# Tuning a minibinder against a Rieske protein

The target is a Rieske (2Fe-2S) protein from Psychroserpens.

Target sequence: MRFVIPKIQHLKKTLLMLPIFFLTNCGSDDNINNCNFLFNVGVNATLNLNLPEYSQLLFTSNSVYVPNQGNAGIYVTNVGNDNYRAWDAADPNHAPSSCSLLQIDGANVTCGCADQNEYSLFTGQSLGDQLQCGLKEYRVTLSGANLVISN

Starting binder sequence: GLSKKEKKKFIKKVKKIIAKLKKELLELFKEPELADFREEKKRILDLFDDFDSILEFEVDSDEDFKKHQKATMEFIKEFDKELDELEKKQ

Folding the sequences together gives this model.
């Protein structure tokens, strides 16, 4: 107790040093864009399907995880008939957080947060309860043996 | 609105203060009176991890910068709440 309370008060003083830019007039546009939780980051990745780490994408319903892209990385899924889809690996229904990395289970992903939101990697749509946002999608083009993922 | 350079400077300043707060928090939890408060420590460190992740996003737009500002305000609110709860348990 003797050292705990003074340290708590010091932390509160340090916390007051955080700068806050006051939101004027424009901060409440009430733009309930139902899919405005994730950041708009640049995405540019190329996957060579001849390489061992990507060759599983030659088979329908298989996915690979691409780190260091988007909000929490990208899942790329073979959805059949030479079609591929690419999704941000962050749960789109809340701000990115340490628990919101979508965890893959077969052709589905599940949020690691308490809400356990689940989505199809084939459609990007939520499973079970209807959620406000589907998965954030990126463009995929196939050129020879290369999948190019971009936005 | 702020320029891209001013936004980066703002976020850099926030990062420095958050690093100082985290260091001071870890020193606080070395105190023997808090040895049994593992759940509270984890919950608070999760607040830092979540906010650190948001601070790593590069912001070019005013919309994305507002997300950083909102996250900063939410962190201040939640951290102060956790500190108040620790103080009451003492």
């Amino acid at each position: 107790m003797r050292f705990v309370i003074p340290k708590i008060q010091h932390l509160k003083k340090t916390l007051l040093m955080l700068p806050i830019f006051f939101l004027t007039n424009c901060g409440s546009d009430d733009n309930i864009n139902n899919c405005n939780f994730l950041f708009n980051v640049g995405v540019n990745a190329t996957l060579n399907l001849n390489l061992p780490e990507y060759s599983q994408l030659l088979f329908t319903s298989n996915s690979v995880y691409v780190p260091n892209q988007g909000n929490a990385g990208i899942y790329v899924t073979n959805v059949g008939n030479d079609n591929y889809r690419a999704w941000d690996a962050a749960d789109p229904n809340h701000a990115p957080s340490s628990c919101s990395l979508l965890q893959i289970d077969g052709a589905n992903v599940t949020c690691g947060c308490a809400d356990q939101n689940e989505y199809s990697l084939f459609t990007g749509q939520s499973l079970g309860d209807q959620l406000q946002c589907g998965l954030k999608e990126y463009r995929v083009t196939l050129s020879g043996a290369n999948l190019v993922i971009s936005n | 609105g702020l320029s891209k350079k001013e936004k980066k400077k703002f976020i850099k300043k926030v990062k420095k203060i958050i690093a100082k707060l985290k260091k001071e928090l870890l020193e606080l939890f070395k105190e023997p009176e808090l040895a049994d408060f593992r759940e509270e420590k984890k919950r608070i460190l999760d607040l830092f991890d979540d906010f650190d992740s948001i601070l790593e996003f590069e912001v070019d737009s005013d919309e994305d910068f507002k997300k950083h500002q909102k996250a900063t305000m939410e962190f201040i609110k939640e951290f102060d709440k956790e500190l108040d709860e620790l103080e009451k348990k003492q």

Every structure and outcome here is a computer prediction, not a laboratory measurement.

## 1. Binder positions 49, 69 and 76

Is the Asp49→Asn, Gln69→Glu, Ile76→Tyr mutant a poorer binder than the starting design, our first incumbent? No, it is predicted to be equivalent, so the incumbent stays.

In the binder's third helix, Tyr76 keeps isoleucine's contacts with target Leu15, Leu18 and Ile20 and adds Leu16. Glu69 loses glutamine's hydrogen bond to the target's Phe21 backbone, while position 49 hardly participates. Gains and losses may cancel.

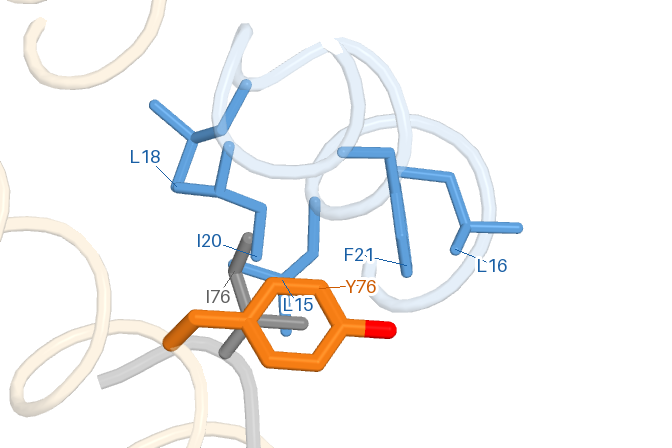
Ile76→Tyr near target Leu15, Leu16, Leu18 and Ile20, with the old side chain gray, the new one orange and target residues blue. The close-ups each come from a single predicted structure, whose polar contacts are dashed; some don't hold up in repeat predictions, and the text doesn't count them.

## 2. Binder positions 28, 67 and 83

Could you say whether the binder attaches better after Leu28→Lys, Lys67→His and Leu83→Ile? No, it is predicted to attach far less well, with no reliable placement. The incumbent stays.

In the first helix, Leu28 nestles among target Val4, Lys7, Ile8 and Leu11, a largely greasy site where another positive charge seems unwelcome. However, Lys67 meets target Asn36, Leu38 and Phe39, and Leu83 meets target Leu11 and Lys12, so any of the mutations could be responsible.

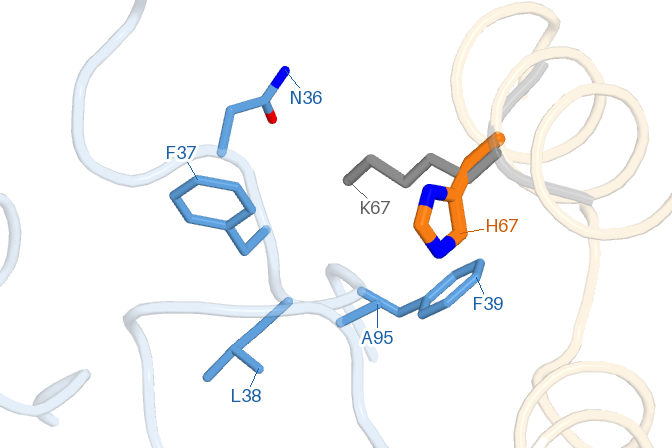
Lys67→His, overlaid on the incumbent's pose, near target Asn36, Leu38 and Phe39.

## 3. Binder positions 67, 84 and 86

With Lys67→Val, Asp84→Tyr and Leu86→Gln, would the binder hold on more firmly? No, far less firmly in the prediction, which finds no trustworthy arrangement. None is kept.

All lie in the third helix. Valine cannot reproduce lysine's hydrogen bond to the target's Leu38 backbone, and tyrosine cannot replace aspartate's salt bridge with target Lys12. Leu86 only grazes target Ile8. The separate effects remain unknown.

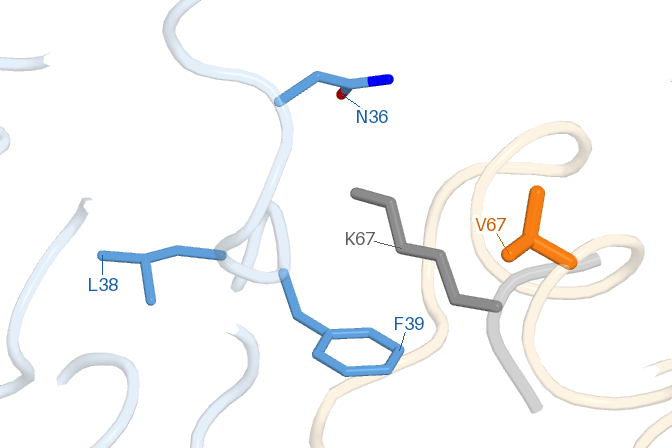
Lys67→Val, overlaid on the incumbent's pose, near target Asn36, Leu38 and Phe39.

## 4. Binder positions 10, 57 and 64

After Phe10→Tyr, Phe57→Leu and Asp64→Asn, how well does this binder bind? Less well than before, by prediction, so the incumbent stays.

From a binder loop, Phe57 spans target Phe39, Val41, Asn71 and Pro96, whereas leucine reaches only Phe39. Tyr10 loses target Ile20, although it and Asn64 gain hydrogen bonds to the target backbone at Pro19 and Asn40, respectively. Losing the broad ring at 57 plausibly outweighs those bonds.

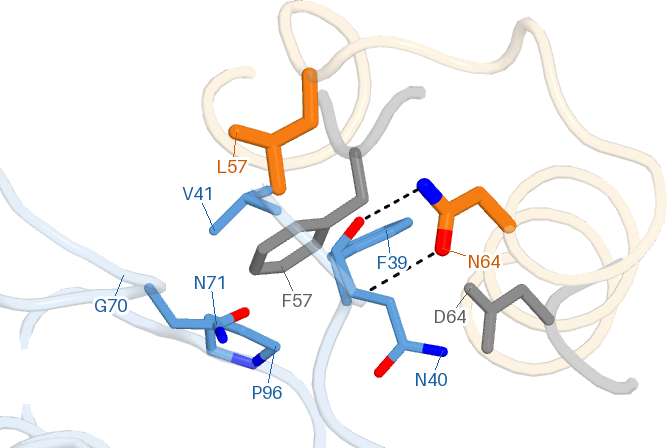
Phe57→Leu and Asp64→Asn beside target Phe39, Asn40, Val41, Asn71 and Pro96.

## 5. Binder position 33

Can you tell whether Glu33→Ser improves affinity? No, predicted affinity drops and the docking becomes uncertain. Glutamate stays.

This loop residue lies against target Met1 and Val4 and hydrogen-bonds to the Met1 backbone. Serine is probably too short to do the same.

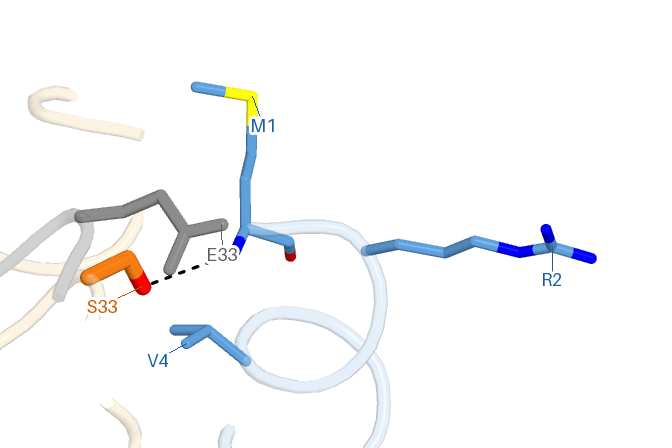
Glu33→Ser near target Met1, Arg2 and Val4.

## 6. Binder position 50

Is the Asp50→Phe mutant a poorer binder than the incumbent? No, it is predicted to be a far better one, and it becomes the incumbent.

In the second helix, Asp50 touches target Ser97 and hydrogen-bonds to Ser98. Phenylalanine gives up that bonding but spreads across target Ala72, Pro96, Ser97 and Ser98, while binder Glu78 takes over hydrogen bonding to Ser98. Rings sit well against proline and alanine, so covering this surface probably pays more than placing a charge beside it.

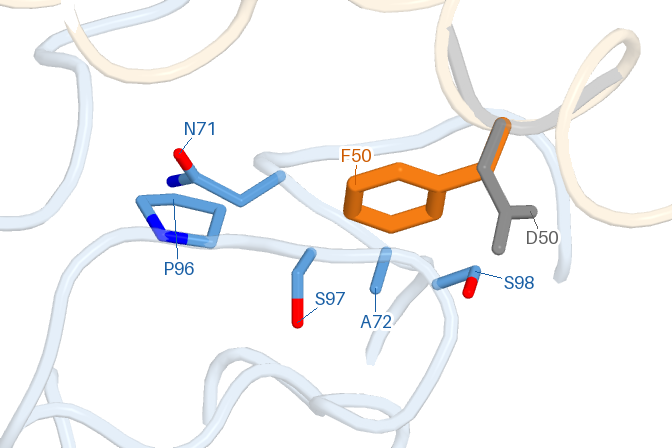
Asp50→Phe near target Ala72, Pro96, Ser97 and Ser98, with the earlier binder overlaid on the mutant's pose.

## 7. Binder position 10

Would you say the binder attaches better after Phe10→Tyr alone? No, it is expected to attach about as before, and the incumbent stays.

Either ring in the first helix rests against target Pro19, and tyrosine adds a hydrogen bond to its backbone. That bond may merely replace one with water. The result also suggests that Tyr10 was not the trouble in mutant 4.

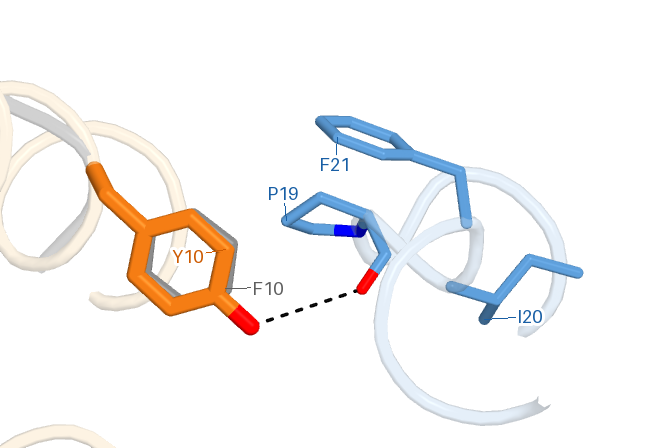
Phe10→Tyr beside target Pro19, Ile20 and Phe21.

## 8. Binder position 83

Had the binder carried Leu83→His, would it hold the target more firmly? No, the modelled hold is far weaker, without a dependable pose. Leucine stays.

Leu83 lies against Leu11 and Lys12 of the target's helix. A polar, rigid histidine probably suits their hydrocarbon portions poorly. Shape may matter too, although isoleucine in mutant 2 came with other mutations.

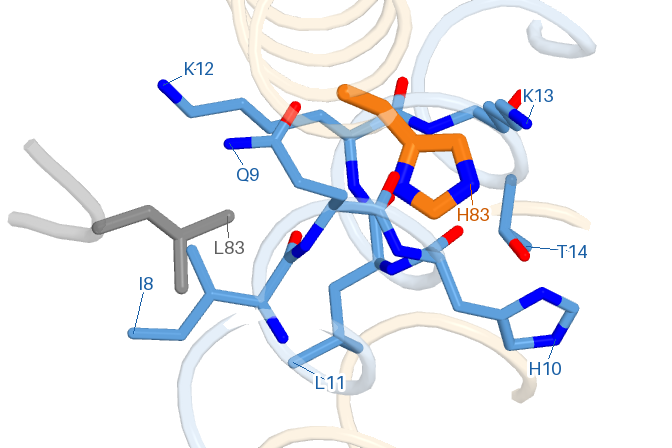
Leu83→His, overlaid on the incumbent's pose, near target Ile8, Leu11 and Lys12.

## 9. Binder positions 14, 34 and 86

How well does the binder bind after Val14→Lys, Leu34→Met and Leu86→Gln? Far less well, according to the prediction, which cannot settle on a placement. All are dropped.

Val14 touches target Pro19, and the loop residue Leu34 touches target Val4. Lysine brings charge to a nonpolar contact, and methionine changes the shape of another. Gln86, near target Ile8, also appeared in mutant 3, which makes it suspect without singling it out.

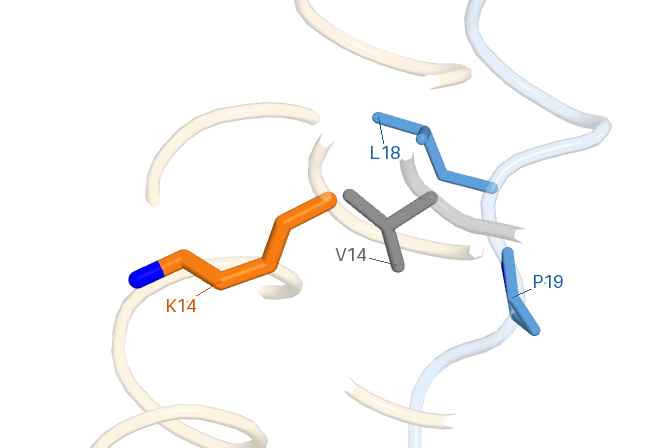
Val14→Lys, overlaid on the incumbent's pose, near target Leu18 and Pro19.

## 10. Binder position 31

Does Glu31→Asp improve affinity for the target? No, computed affinity is steady, and the incumbent stays.

The shorter loop side chain lies less closely along target Lys7 but preserves both the salt bridge to it and contact with target Val4. Either acid apparently serves.

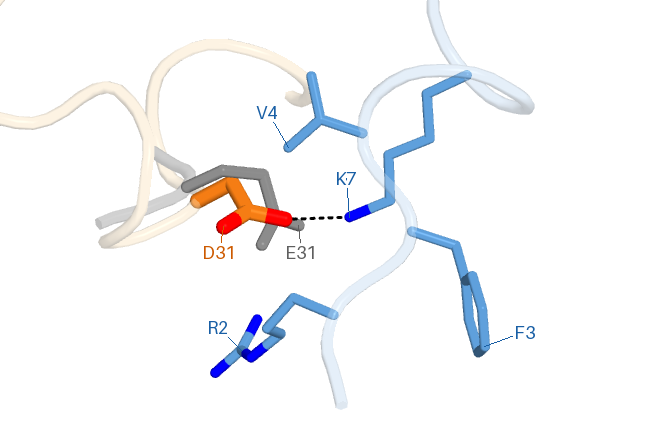
Glu31→Asp beside target Val4 and Lys7.

## 11. Binder positions 10, 53 and 84

Is the Phe10→Tyr, Ser53→Arg, Asp84→Thr mutant a poorer binder than the incumbent? No, it is predicted to be better, and all three mutations carry forward in the new incumbent.

Ser53, in the second helix, has no lasting target contact. Arginine reaches a target loop, lying against Asn68 and donating hydrogen bonds to the Gly70 and Asn71 backbone. Thr84 hydrogen-bonds to target Lys12, while binder Asp80 takes over the salt bridge. The ring at 10 shifts from target Pro19 to Phe21.

Since Tyr10 alone was neutral, Arg53's reach is an attractive explanation, but no mutant separates it from Thr84.

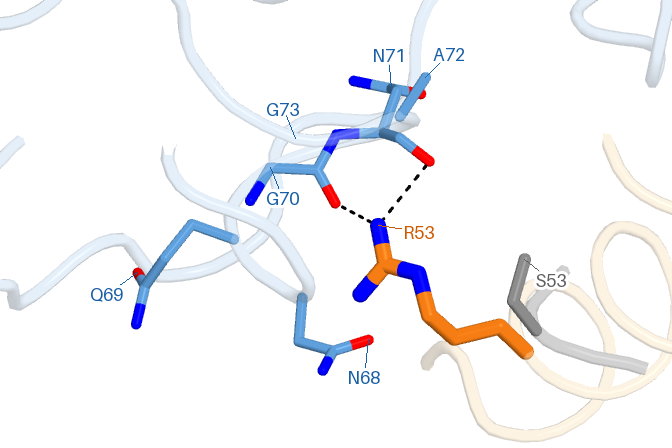
Ser53→Arg beside target Asn68, Gly70 and Asn71.

## 12. Binder positions 27, 57 and 86

Could you say whether Glu27→Gln, Phe57→Ile and Leu86→Ile make the binder attach better? No, predicted attachment is weaker, so none is kept.

Position 27 still only brushes target Lys7, and position 86 still meets target Ile8. Ile57 retains target Phe39 and Val41 but loses Asn71. Binder Phe50 also loses target Ala72, and Arg53 loses target Asn68 and Gly70. Together with mutant 4, this suggests that a ring at 57 helps seat the whole patch.

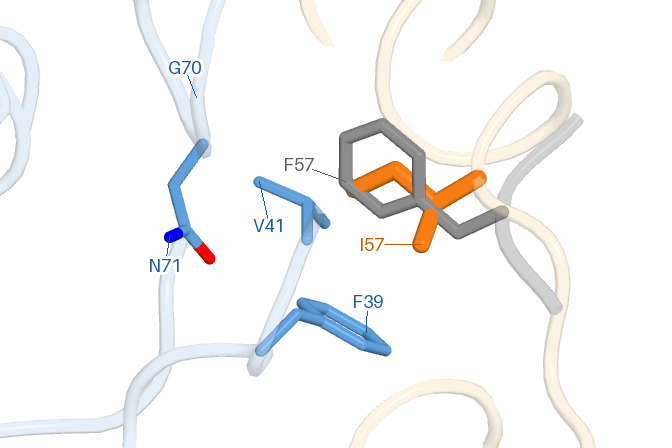
Phe57→Ile near target Phe39, Val41, Gly70 and Asn71.

## 13. Binder position 63

With Glu63→Gln, would the binder grip more firmly? No, about as firmly as before in the prediction, and the incumbent stays.

In the third helix, either side chain hydrogen-bonds to target Asn36, with glutamine also resting against it. This neutral partner evidently needs no negative charge.

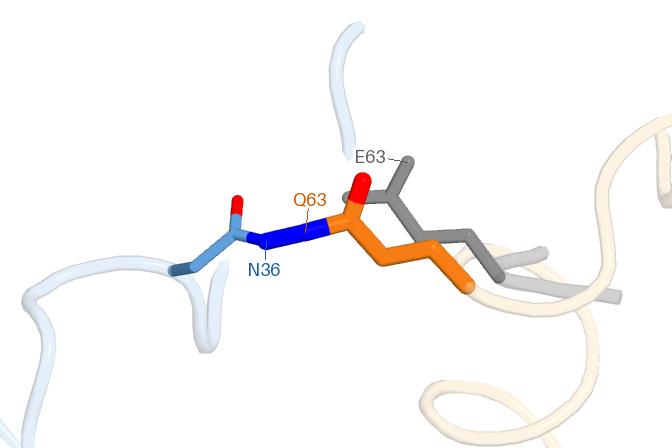
Glu63→Gln beside target Asn36.

## 14. Binder positions 54, 63 and 67

After Ile54→Lys, Glu63→Gln and Lys67→Gln, how well does this binder bind? It is predicted to bind far less well, and the incumbent stays.

Lys54 retains isoleucine's contacts with target Phe39 and Pro96 but puts a charge by those nonpolar rings. Gln67 still touches target Phe39 and bonds to the Asn36 backbone, yet loses lysine's contact and hydrogen bond with Leu38. Position 63 lets go of target Asn36. Because Gln63 was harmless alone, suspicion falls on positions 54 and 67.

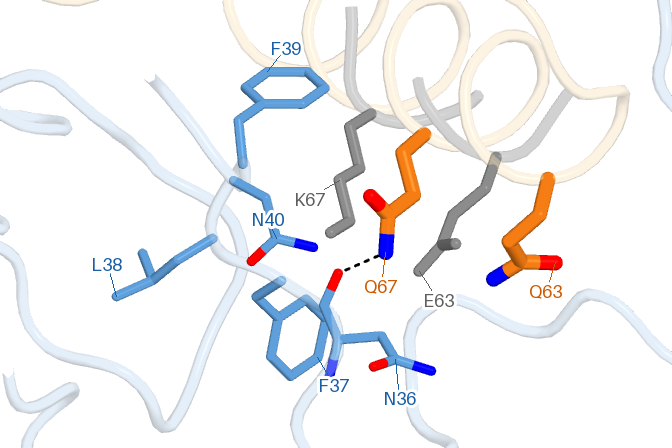
Lys67→Gln and Glu63→Gln near target Asn36, Leu38 and Phe39.

## 15. Binder positions 14, 28 and 69

Can you tell whether Val14→Gln, Leu28→Lys and Gln69→Asn improve affinity? No, predicted affinity drops, so all are discarded.

Lys28 abandons target Val4, Ile8 and Leu11 and sits close to the like-charged Lys7. Gln14 keeps target Leu18, but both it and Asn69 lose target Phe22. Lost hydrophobic contact and repulsion could both contribute. Lys28 also featured in mutant 2, though it is never tested alone.

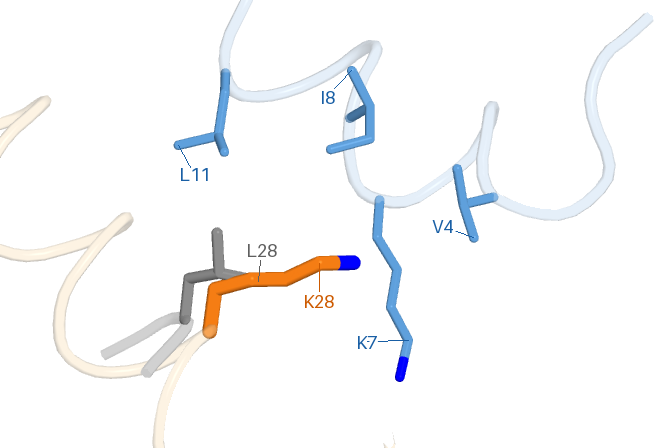
Leu28→Lys near target Val4, Lys7, Ile8 and Leu11.

## 16. Binder position 86

Is the Leu86→Ala mutant a poorer binder than the incumbent? Yes, it is predicted to be poorer, and leucine stays.

Near the end of the third helix, Leu86 now rests against target Ile8. Alanine falls short of it, suggesting that even this peripheral hydrophobic contact is useful.

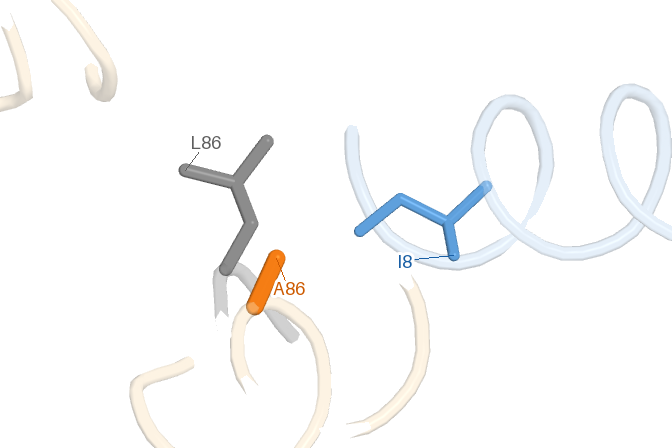
Leu86→Ala beside target Ile8.

## What this target wants

The best design is mutant 11, carrying Phe10→Tyr, Asp50→Phe, Ser53→Arg and Asp84→Thr. It is predicted to bind far better than the start, with a confidently modelled interface.

Final binder sequence: GLSKKEKKKYIKKVKKIIAKLKKELLELFKEPELADFREEKKRILDLFDFFDRILEFEVDSDEDFKKHQKATMEFIKEFDKELTELEKKQ

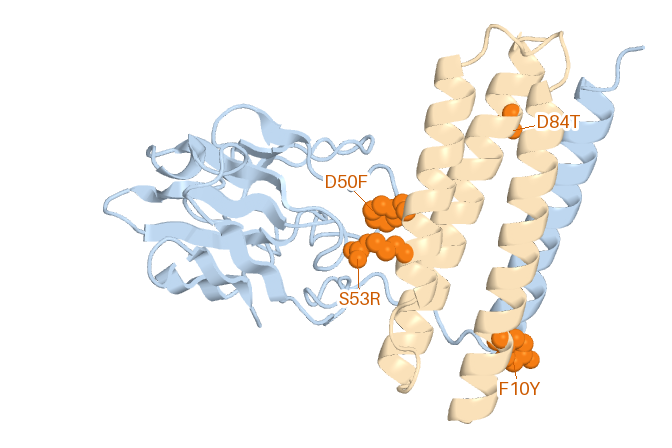
The final complex, with the target pale blue, the binder pale orange and side chains that differ from the start as orange spheres.

Along the target's helical stretch, the predictions favor hydrophobic cover for Val4, Ile8, Leu11, Leu15 and Leu18. Binder Leu83 and Leu86 have direct support from single mutations, while Leu28 and Val14 have support only from combinations. Around this surface, they favor keeping Glu33 by target Val4 and accept either acid at 31 opposite target Lys7. Binder Asp80, Thr84 and Glu87 supply polar partners for target Lys12.

On the target's loops, the clearest preference is for phenylalanine at binder position 50, over target Ala72 and Pro96 through Ser98. Combined mutations also favor Phe57 and Ile54 beside target Phe39, and long hydrogen-bond donors, Arg53 and Lys67, reaching the target backbone. Binder position 10 accepts phenylalanine or tyrosine, and 63 accepts glutamate or glutamine.

The predictions argue against putting polar or charged groups into hydrophobic contacts, placing lysine beside target Lys7, or shortening the side chains at binder positions 33, 57, 67 and 86.